Side-chain replacements in a minibinder against a viral Rep endonuclease domain

The target is the CRESS-DNA virus Rep endonuclease domain of Replication-associated protein A from Sugarcane streak virus.

Target sequence: KHRNVNTFLTYSRCPLEPEAVGLHIWSLIAHWTPVYVLSVRETHEDGGYHIHVLAQSAKPVYTTDSGFFDIDGFHPNIQSAKSANKVRAYAMKNPVTYWERGTF

Starting binder sequence: MSKEELEEVVMEYLREALEIEKDGRRLERLLRSLINSIAKALRDPDRFGKLFSPREAREFLRRLRRVFREVLREFRRRRR

Structure prediction before any mutation:
Amino acid sequence: KHRNVNTFLTYSRCPLEPEAVGLHIWSLIAHWTPVYVLSVRETHEDGGYHIHVLAQSAKPVYTTDSGFFDIDGFHPNIQSAKSANKVRAYAMKNPVTYWERGTF
Amino acid sequence: MSKEELEEVVMEYLREALEIEKDGRRLERLLRSLINSIAKALRDPDRFGKLFSPREAREFLRRLRRVFREVLREFRRRRR
């Protein structure tokens, strides 16, 4: 169960481009009016890529479907972000590349 | 949110995906994933299920699949 205006997603070992992931999430939460989406590719210690997504919306995103944010079979860890500023700073600490849309 | 606004969101996604993706197989997989997510959302009253009657939802999905096929044709045409 997830209900929050700030959504933080982590796609482990995901080879997708951060631009594609971010755009996909922007489209998925259209019902709740996305305000800002940041998608960041980060290199994991094992050499694979992680994608972190921070999504902010005007209305709280609500879902009881654990697969709601699955993209191309990649299933993310879903968290409610209590501090959007801290989550954004964390995601942008060591980015390989990133995509963002909207106003933080 | 209106039906027109949802259509615009999807069309914007398609235009940007053409500029972002360099691999046609990856683009096709992403478009298929989005269609599946939209189809699921059209049946979910907490998402898009209240925007469309069942018949309108089926028609919207048919149009979307056609548009996605045309987008893939355009992608392949661009890549010589």
């Amino acid at each position: 169960k997830h209900r929050n205006v700030n959504t933080f997603l982590t796609y482990s070992r995901c080879p997708l481009e951060p631009e594609a992931v971010g755009l996909h999430i922007w489209s998925l939460i259209a019902h709740w009016t996305p305000v800002y989406v940041l998608s960041v590719r980060e290199t994991h210690e094992d050499g694979g890529y992680h994608i972190h997504v921070l999504a902010q919306s005007a209305k709280p995103v609500y879902t009881t479907d654990s697969g709601f944010f699955d993209i191309d079979g990649f299933h993310p860890n879903i968290q409610s972000a209590k501090s959007a500023n801290k989550v954004r700073a964390y995601a942008m600490k060591n980015p390989v590349t990133y995509w963002e849309r909207g106003t933080f | 949110m209106s039906k027109e606004e949802l259509e615009e969101v999807v069309m914007e996604y398609l235009r940007e995906a053409l500029e972002i993706e360099k691999d046609g197989r990856r683009l096709e997989r992403l478009l298929r994933s989005l269609i599946n997510s939209i189809a699921k959302a059209l049946r979910d009253p907490d998402r898009f299920g209240k925007l469309f009657s069942p018949r309108e939802a089926r028609e919207f999905l048919r149009r979307l699949r056609r548009v996605f096929r045309e987008v893939l044709r355009e992608f392949r045409r661009r890549r010589r």

All structures and changes in binding described here are computational predictions, and none has been checked by experiment.

1. The first mutant changes valine 9 to isoleucine in helix 1 of the binder, and predicted binding stays just as poor. The model cannot place either version reliably on the target, so there are no contacts to compare. The starting sequence remains the best design so far.

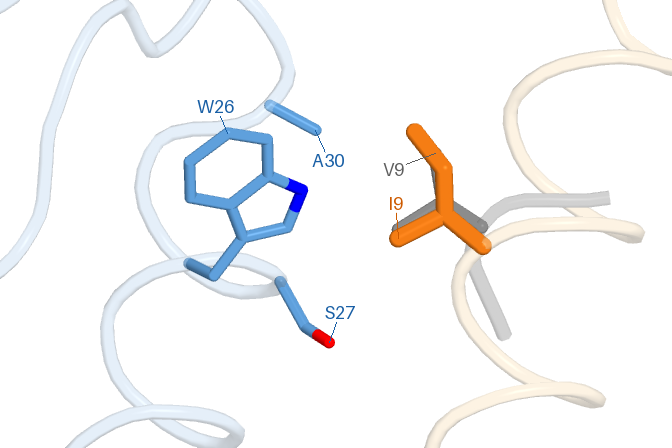
Valine 9 to isoleucine, with the old side chain in gray, the new one in orange, and target Trp26, Ser27 and Ala30 in blue. These views use one predicted model apiece and draw its polar contacts as dashes; the description keeps to bonds found in a majority of the models.

2. Two replacements come together, tyrosine 13 to glycine in helix 1 and leucine 51 to aspartate in a loop, and they are predicted to boost binding greatly. The binder now takes a definite position, with its Gly13 grazing target Leu23 and Ser27 and its Asp51 resting against target His31. Glycine usually destabilizes a helix, but removing a bulky ring may let this one approach the target helix. The aspartate could also contribute, and this mutant does not separate the two. Both are carried forward.

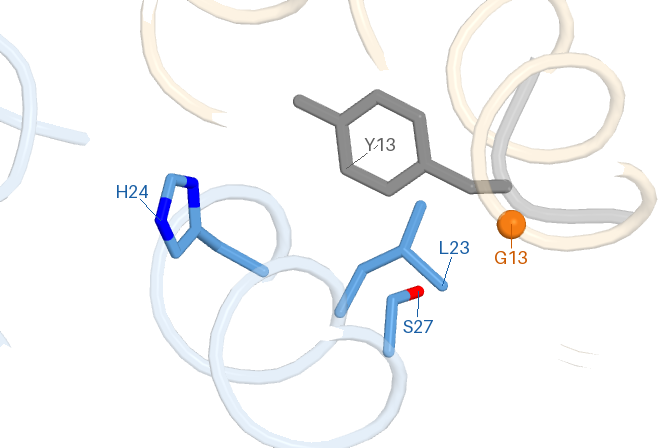
Tyrosine 13 to glycine, beside target Leu23, His24 and Ser27.

3. Changing glycine 13 to tyrosine, along with aspartate 23 to asparagine and phenylalanine 48 to leucine in the loops, makes the design far less likely to bind, by the model. It no longer has a reliable placement. The returning tyrosine may crowd target Leu23 and Ser27, while leucine cannot offer target His31 the flat ring that binder Phe48 does. Binder Asp23 has no lasting target contact to lose, but none of the replacements can be singled out or cleared. All are dropped.

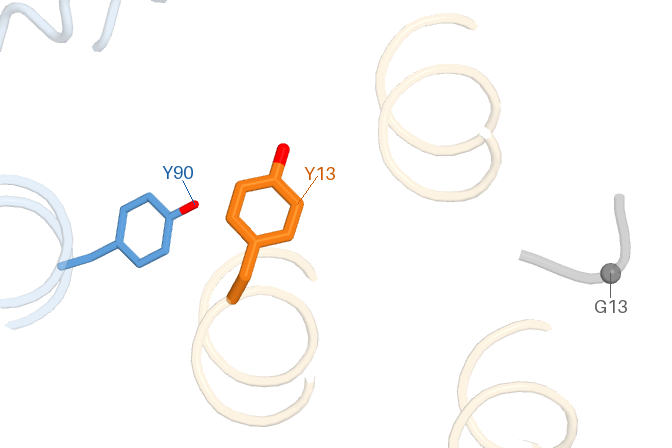
Glycine 13 to tyrosine, with the earlier binder superimposed on the new pose and target Tyr90 drawn.

4. This mutant combines serine 37 to asparagine and isoleucine 38 to alanine, both in helix 2, with aspartate 51 to serine. The set is predicted to diminish binding sharply and is not kept. In the best design so far, binder Ile38 lies against target Leu28, binder Asp51 meets target His31, and binder Ser37 brushes target His24, Leu28, Phe68 and Asp70. Alanine may be too short to keep the hydrophobic contact, although the mutant's placement is too uncertain to show this and the other changes could matter as much.

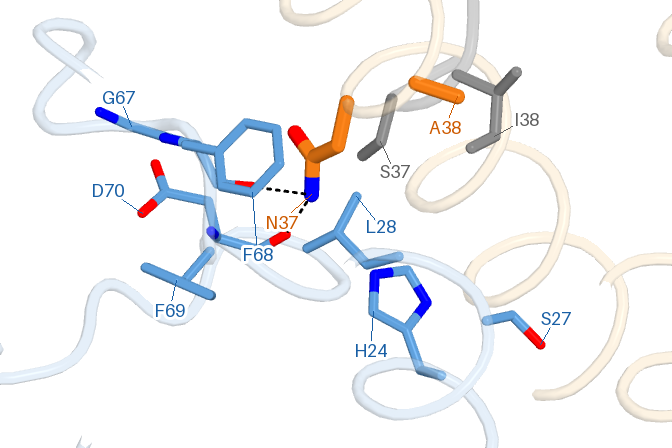
Serine 37 to asparagine and isoleucine 38 to alanine, near target His24, Leu28, Phe68 and Asp70.

5. With leucine 34 to tryptophan alone, in helix 2, the model finds binding much less likely. Binder Leu34 fits against target His24, Ser27 and Leu28, whereas the tryptophan trades Leu28 for Leu23. Helix 2 picks up contacts elsewhere, but in helix 1, binder Leu6 and Val9 leave target Ala30 and binder Ile20 leaves target Leu23. The large indole ring probably shifts the binder so that the two helices cannot both sit well. Leucine stays.

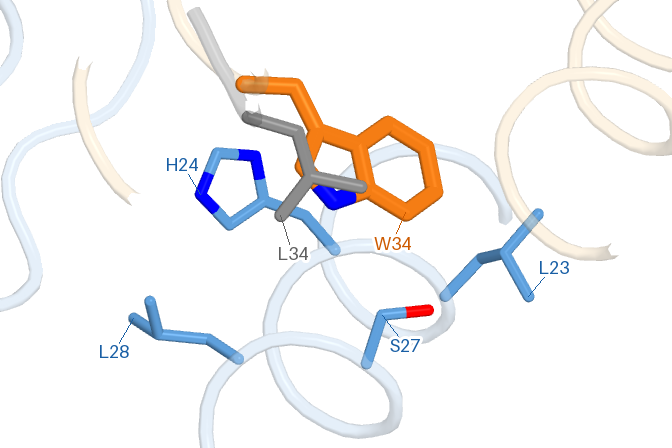
Leucine 34 to tryptophan, with target Leu23, His24, Ser27 and Leu28.

6. The loop replacement phenylalanine 48 to tyrosine is predicted to boost binding by a wide margin. The phenylalanine leans on target His31, and the tyrosine keeps that contact while also reaching target Trp32. The only chemical difference is a hydroxyl group, which plausibly suits a site where aromatic side chains lie next to polar backbone at the end of a target helix. This mutant becomes the best design so far.

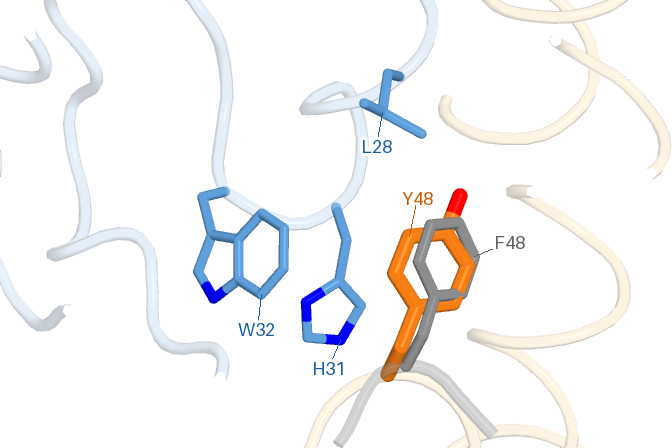
Phenylalanine 48 to tyrosine, with target Leu28, His31 and Trp32.

7. Valine 9 to isoleucine, now in a binder with a defined interface, leaves predicted binding about the same. Either side chain touches target Ala30, so the extra carbon seems to add little. Binder Met1 gains a contact with target His31 and binder Arg47 a hydrogen bond to target Tyr62, without evident benefit. Valine is retained.

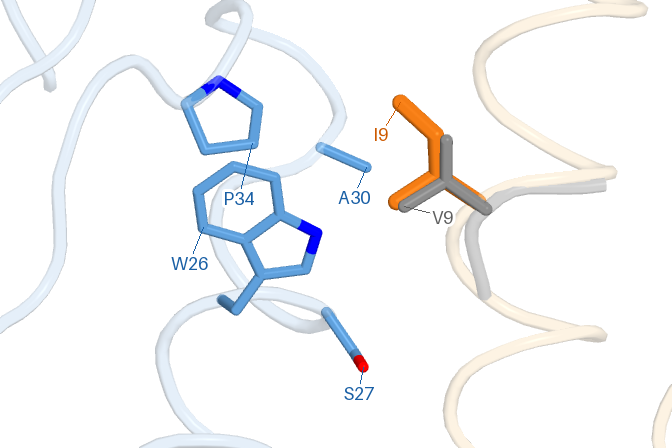
Valine 9 to isoleucine, near target Trp26, Ser27, Ala30 and Pro34.

8. Glutamate 16 to lysine reverses a charge on helix 1 and is predicted to diminish binding severely. Binder Glu16 lies along target Leu23 and forms a salt bridge with target Arg101. With lysine, the model finds no dependable arrangement of the two proteins. Repulsion between the lysine and that arginine is a likely cause, and the glutamate stays.

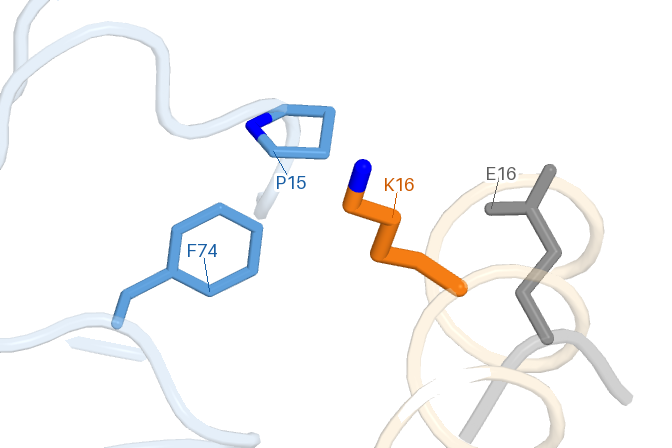
Glutamate 16 to lysine, with the earlier binder superimposed on the new pose and target Pro15 and Phe74 drawn.

9. The next mutant changes leucine 6 to isoleucine in helix 1, lysine 40 to arginine in helix 2, and arginine 47 to alanine in the following loop. By the model, it is far more likely to bind. Binder Ile6 keeps the leucine's contacts with target Ala30 and His31. Binder Arg40 preserves a salt bridge to target Asp65 and adds a hydrogen bond to the backbone of target Gly67. Binder Arg47 touches target Tyr62 but sits near the positive charge of target Arg3. The alanine removes that pairing of like charges, takes over the contact with target Trp32 from binder Tyr48, and hydrogen bonds through its backbone to target His31. Less repulsion and new hydrogen bonds may both help, and all three replacements are carried forward.

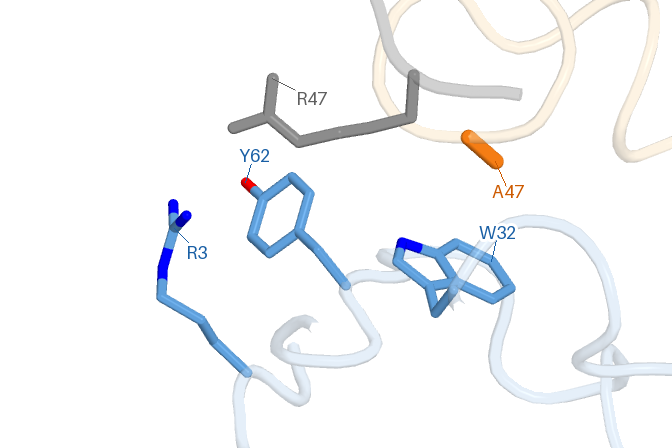
Arginine 47 to alanine, with target Arg3, Trp32 and Tyr62.

10. Tyrosine 48 to phenylalanine, paired with valine 71 to isoleucine in helix 3, is predicted to diminish binding. In the best design so far, binder Tyr48 hydrogen bonds to the backbone of target Leu28, Ala30 and His31. Phenylalanine rests against target Ala30 and His31 but makes none of those bonds. Binder position 71 has no lasting target contact with either side chain, so the missing hydroxyl is the likelier cause, in agreement with mutant 6. Neither replacement is kept.

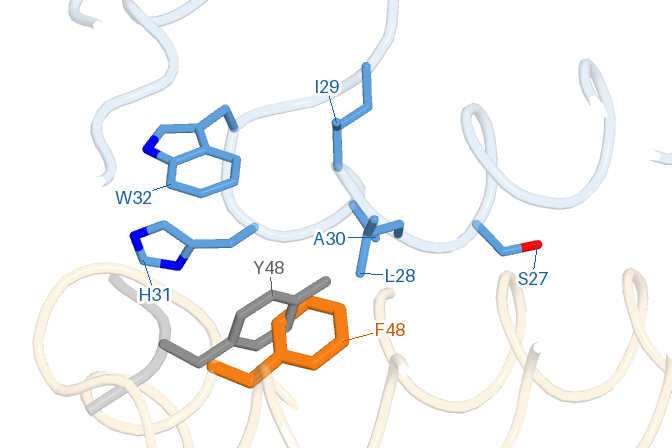
Tyrosine 48 to phenylalanine, beside the target stretch from Ser27 to Trp32.

11. Shortening valine 10 to alanine in helix 1 makes binding less likely, by the model. The valine only skims target Ser27 and Ala30, and the alanine skims Ser27 alone. Elsewhere, binder Leu34 loses target Leu28, while binder Ser37 gains hydrogen bonds to target His24 and Asp70. Such light direct contacts do not fully explain the result, though the valine may help seat the helices. It is retained.

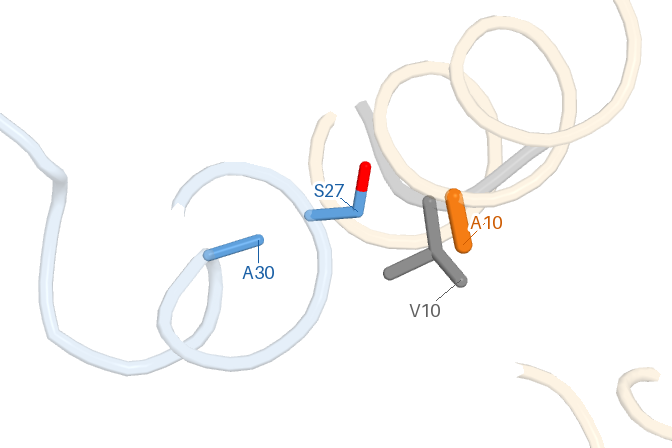
Valine 10 to alanine, with target Ser27 and Ala30.

12. Here the replacements are isoleucine 6 to histidine and isoleucine 20 to phenylalanine in helix 1, and isoleucine 38 to phenylalanine in helix 2. Together they are predicted to diminish binding greatly. The local contacts do not explain this: each position keeps its partners, binder His6 adds hydrogen bonds to the backbone of target Ala30 and His31, and binder Phe38 also reaches target Ser27. However, binder Met1 loses target Ala30 and Thr33, and binder Arg29 no longer lies against target Asp72. The rigid rings may fit less well than the isoleucines, which all stay.

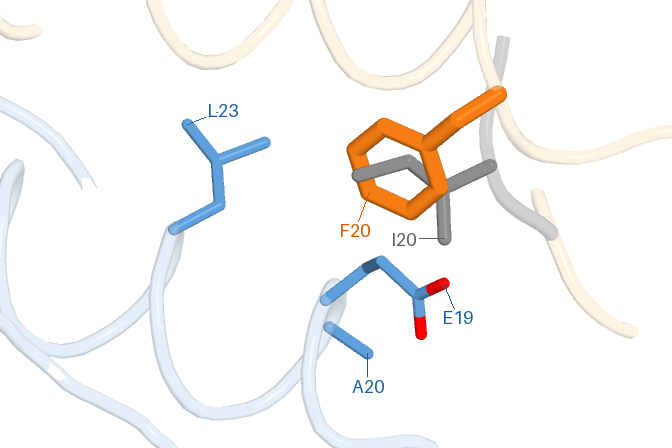
Isoleucine 20 to phenylalanine, with target Glu19, Ala20 and Leu23.

13. With arginine 26 to lysine and serine 33 to tyrosine, both in helix 2, the design is about as likely to bind as before, by the model. The lysine gives up the arginine's contact with target Leu16. The serine's hydrogen bond to the backbone of target Asp72 gives way to one from the tyrosine to the backbone of target Gly73, and the ring spreads over the target loop from Asp70 to Gly73. A gain and a loss may cancel, or neither may matter much. The pair is not adopted.

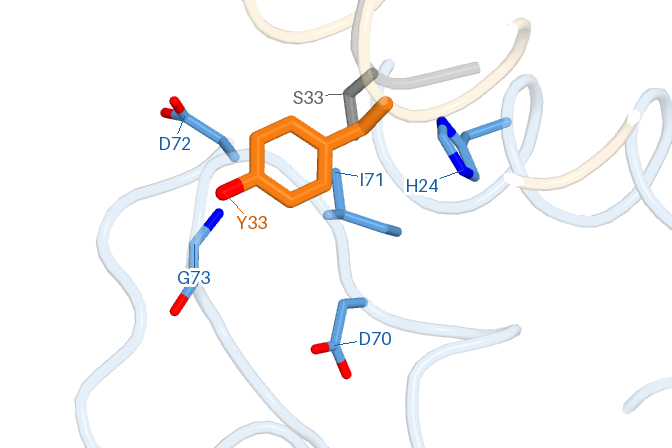
Serine 33 to tyrosine, with target His24 and the target loop from Asp70 to Gly73.

14. Combining isoleucine 38 to alanine with the loop replacements aspartate 46 to glutamate and tyrosine 48 to arginine is predicted to diminish binding drastically. The binder's position becomes uncertain, so only the old contacts offer clues. Binder Ile38 meets target Leu28, binder Asp46 meets target Tyr62, and binder Tyr48 holds the target backbone around His31. Losing the tyrosine is a strong suspect given mutant 6, but the alanine also appears in mutant 4, which fares similarly. None is carried forward.

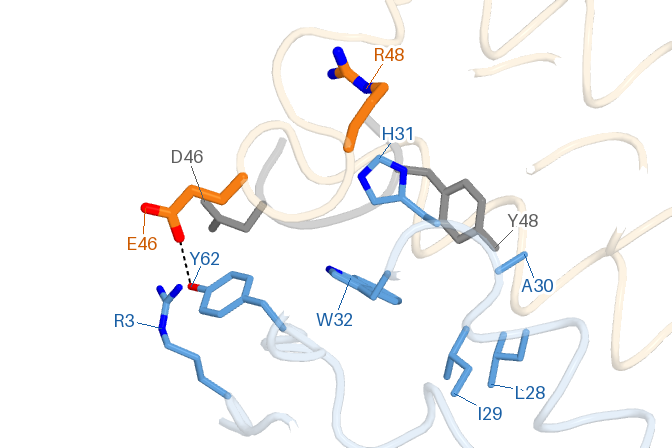
Tyrosine 48 to arginine and aspartate 46 to glutamate, near target Arg3, Leu28, His31, Trp32 and Tyr62.

15. Glutamate 16 to valine has little effect on predicted binding. Valine keeps the contact with target Leu23 and loses the salt bridge to target Arg101, but binder Glu12, a helical turn away, forms one instead. An acid at position 16 thus seems dispensable, which suggests that the trouble in mutant 8 is the added positive charge. The best design so far is unchanged.

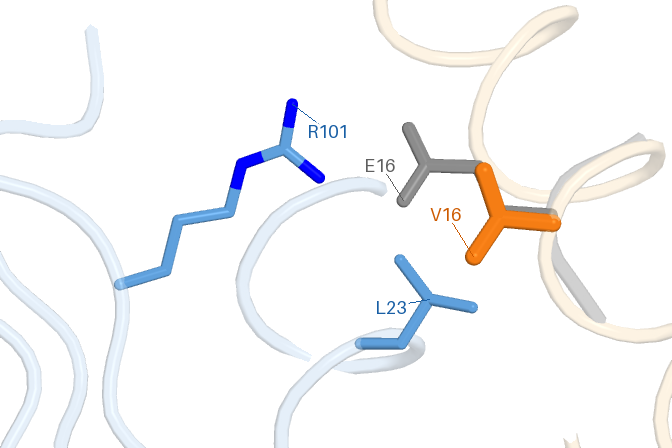
Glutamate 16 to valine, with target Leu23 and Arg101.

16. Methionine 1 to serine at the binder's N terminus, together with glutamate 16 to methionine, is predicted neither to boost nor to diminish binding appreciably. Binder Ser1 hydrogen bonds to target Thr33, in place of the old methionine's packing against target Ala30 and Thr33. Binder Met16 lies against target Leu23 and Arg101, and binder Glu12 again supplies the salt bridge. These exchanges appear roughly even, and neither is kept.

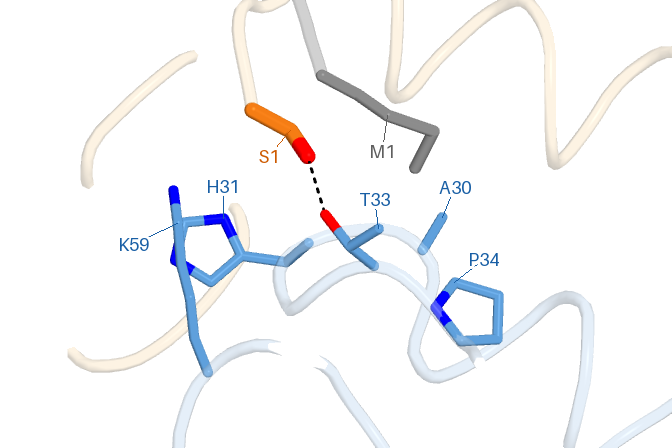
Methionine 1 to serine, near target Ala30, His31, Thr33, Pro34 and Lys59.

17. A mutant with valine 9 to isoleucine, aspartate 46 to arginine and aspartate 51 to leucine is less likely to bind, by the model. The contacts give no clear reason: binder Arg46 adds a hydrogen bond to target Tyr62, binder Leu51 sits more fully against target His31, and binder Tyr48 regains target Trp32, although binder Met1 loses target Ala30. Since the isoleucine is neutral in mutant 7, suspicion falls on the loop replacements. They make the loop more positive, which may be unfavorable near target Arg3. The mutant is set aside.

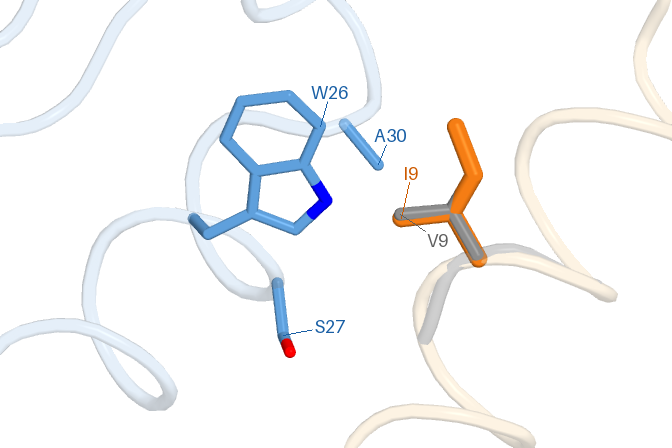
Valine 9 to isoleucine, beside target Trp26, Ser27 and Ala30.

The best design overall is mutant 9, which the model finds far more likely to bind than the start and places on the target with confidence. It differs from the start in having Ile6, Gly13, Arg40, Ala47, Tyr48 and Asp51.

Final binder sequence: MSKEEIEEVVMEGLREALEIEKDGRRLERLLRSLINSIARALRDPDAYGKDFSPREAREFLRRLRRVFREVLREFRRRRR

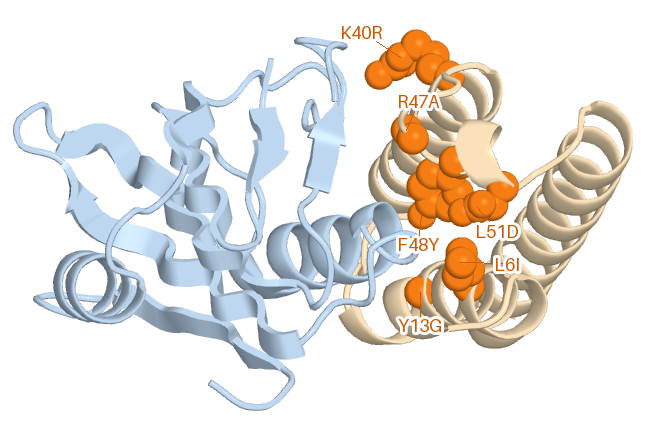
The whole final complex, with the target in pale blue, the binder in pale orange, and the side chains that differ from the start as orange spheres.

Against this target, the predictions favor a binder that covers the helix from Glu19 to Ile29, and the loop just after it, with medium-sized aliphatic side chains. Binder Ile6 and Val9 meet target Ala30, binder Ile20 meets target Leu23, and binder Leu34 and Ile38 meet target Leu28. Valine is preferred to alanine at binder position 10, and a minimal residue seems to suit position 13, though it is never changed alone. The clearest gain from a single replacement is tyrosine at binder position 48, which offers a ring to target His31 and a hydroxyl to the nearby backbone.

Around this center, the favored design pairs opposite charges: binder Arg40 with target Asp65, binder Arg29 with target Asp72, and binder Glu16 with target Arg101. Binder position 16 also accepts valine or methionine when Glu12 can take over the bridge, and position 47 appears suited to a small, uncharged residue. The predictions argue against lysine at binder position 16 and tryptophan at 34. With less certainty, since the changes come in groups, they also disfavor alanine at 38, rings at 6, 20 and 38 together, and positive charge in the binder loop at positions 46 to 48.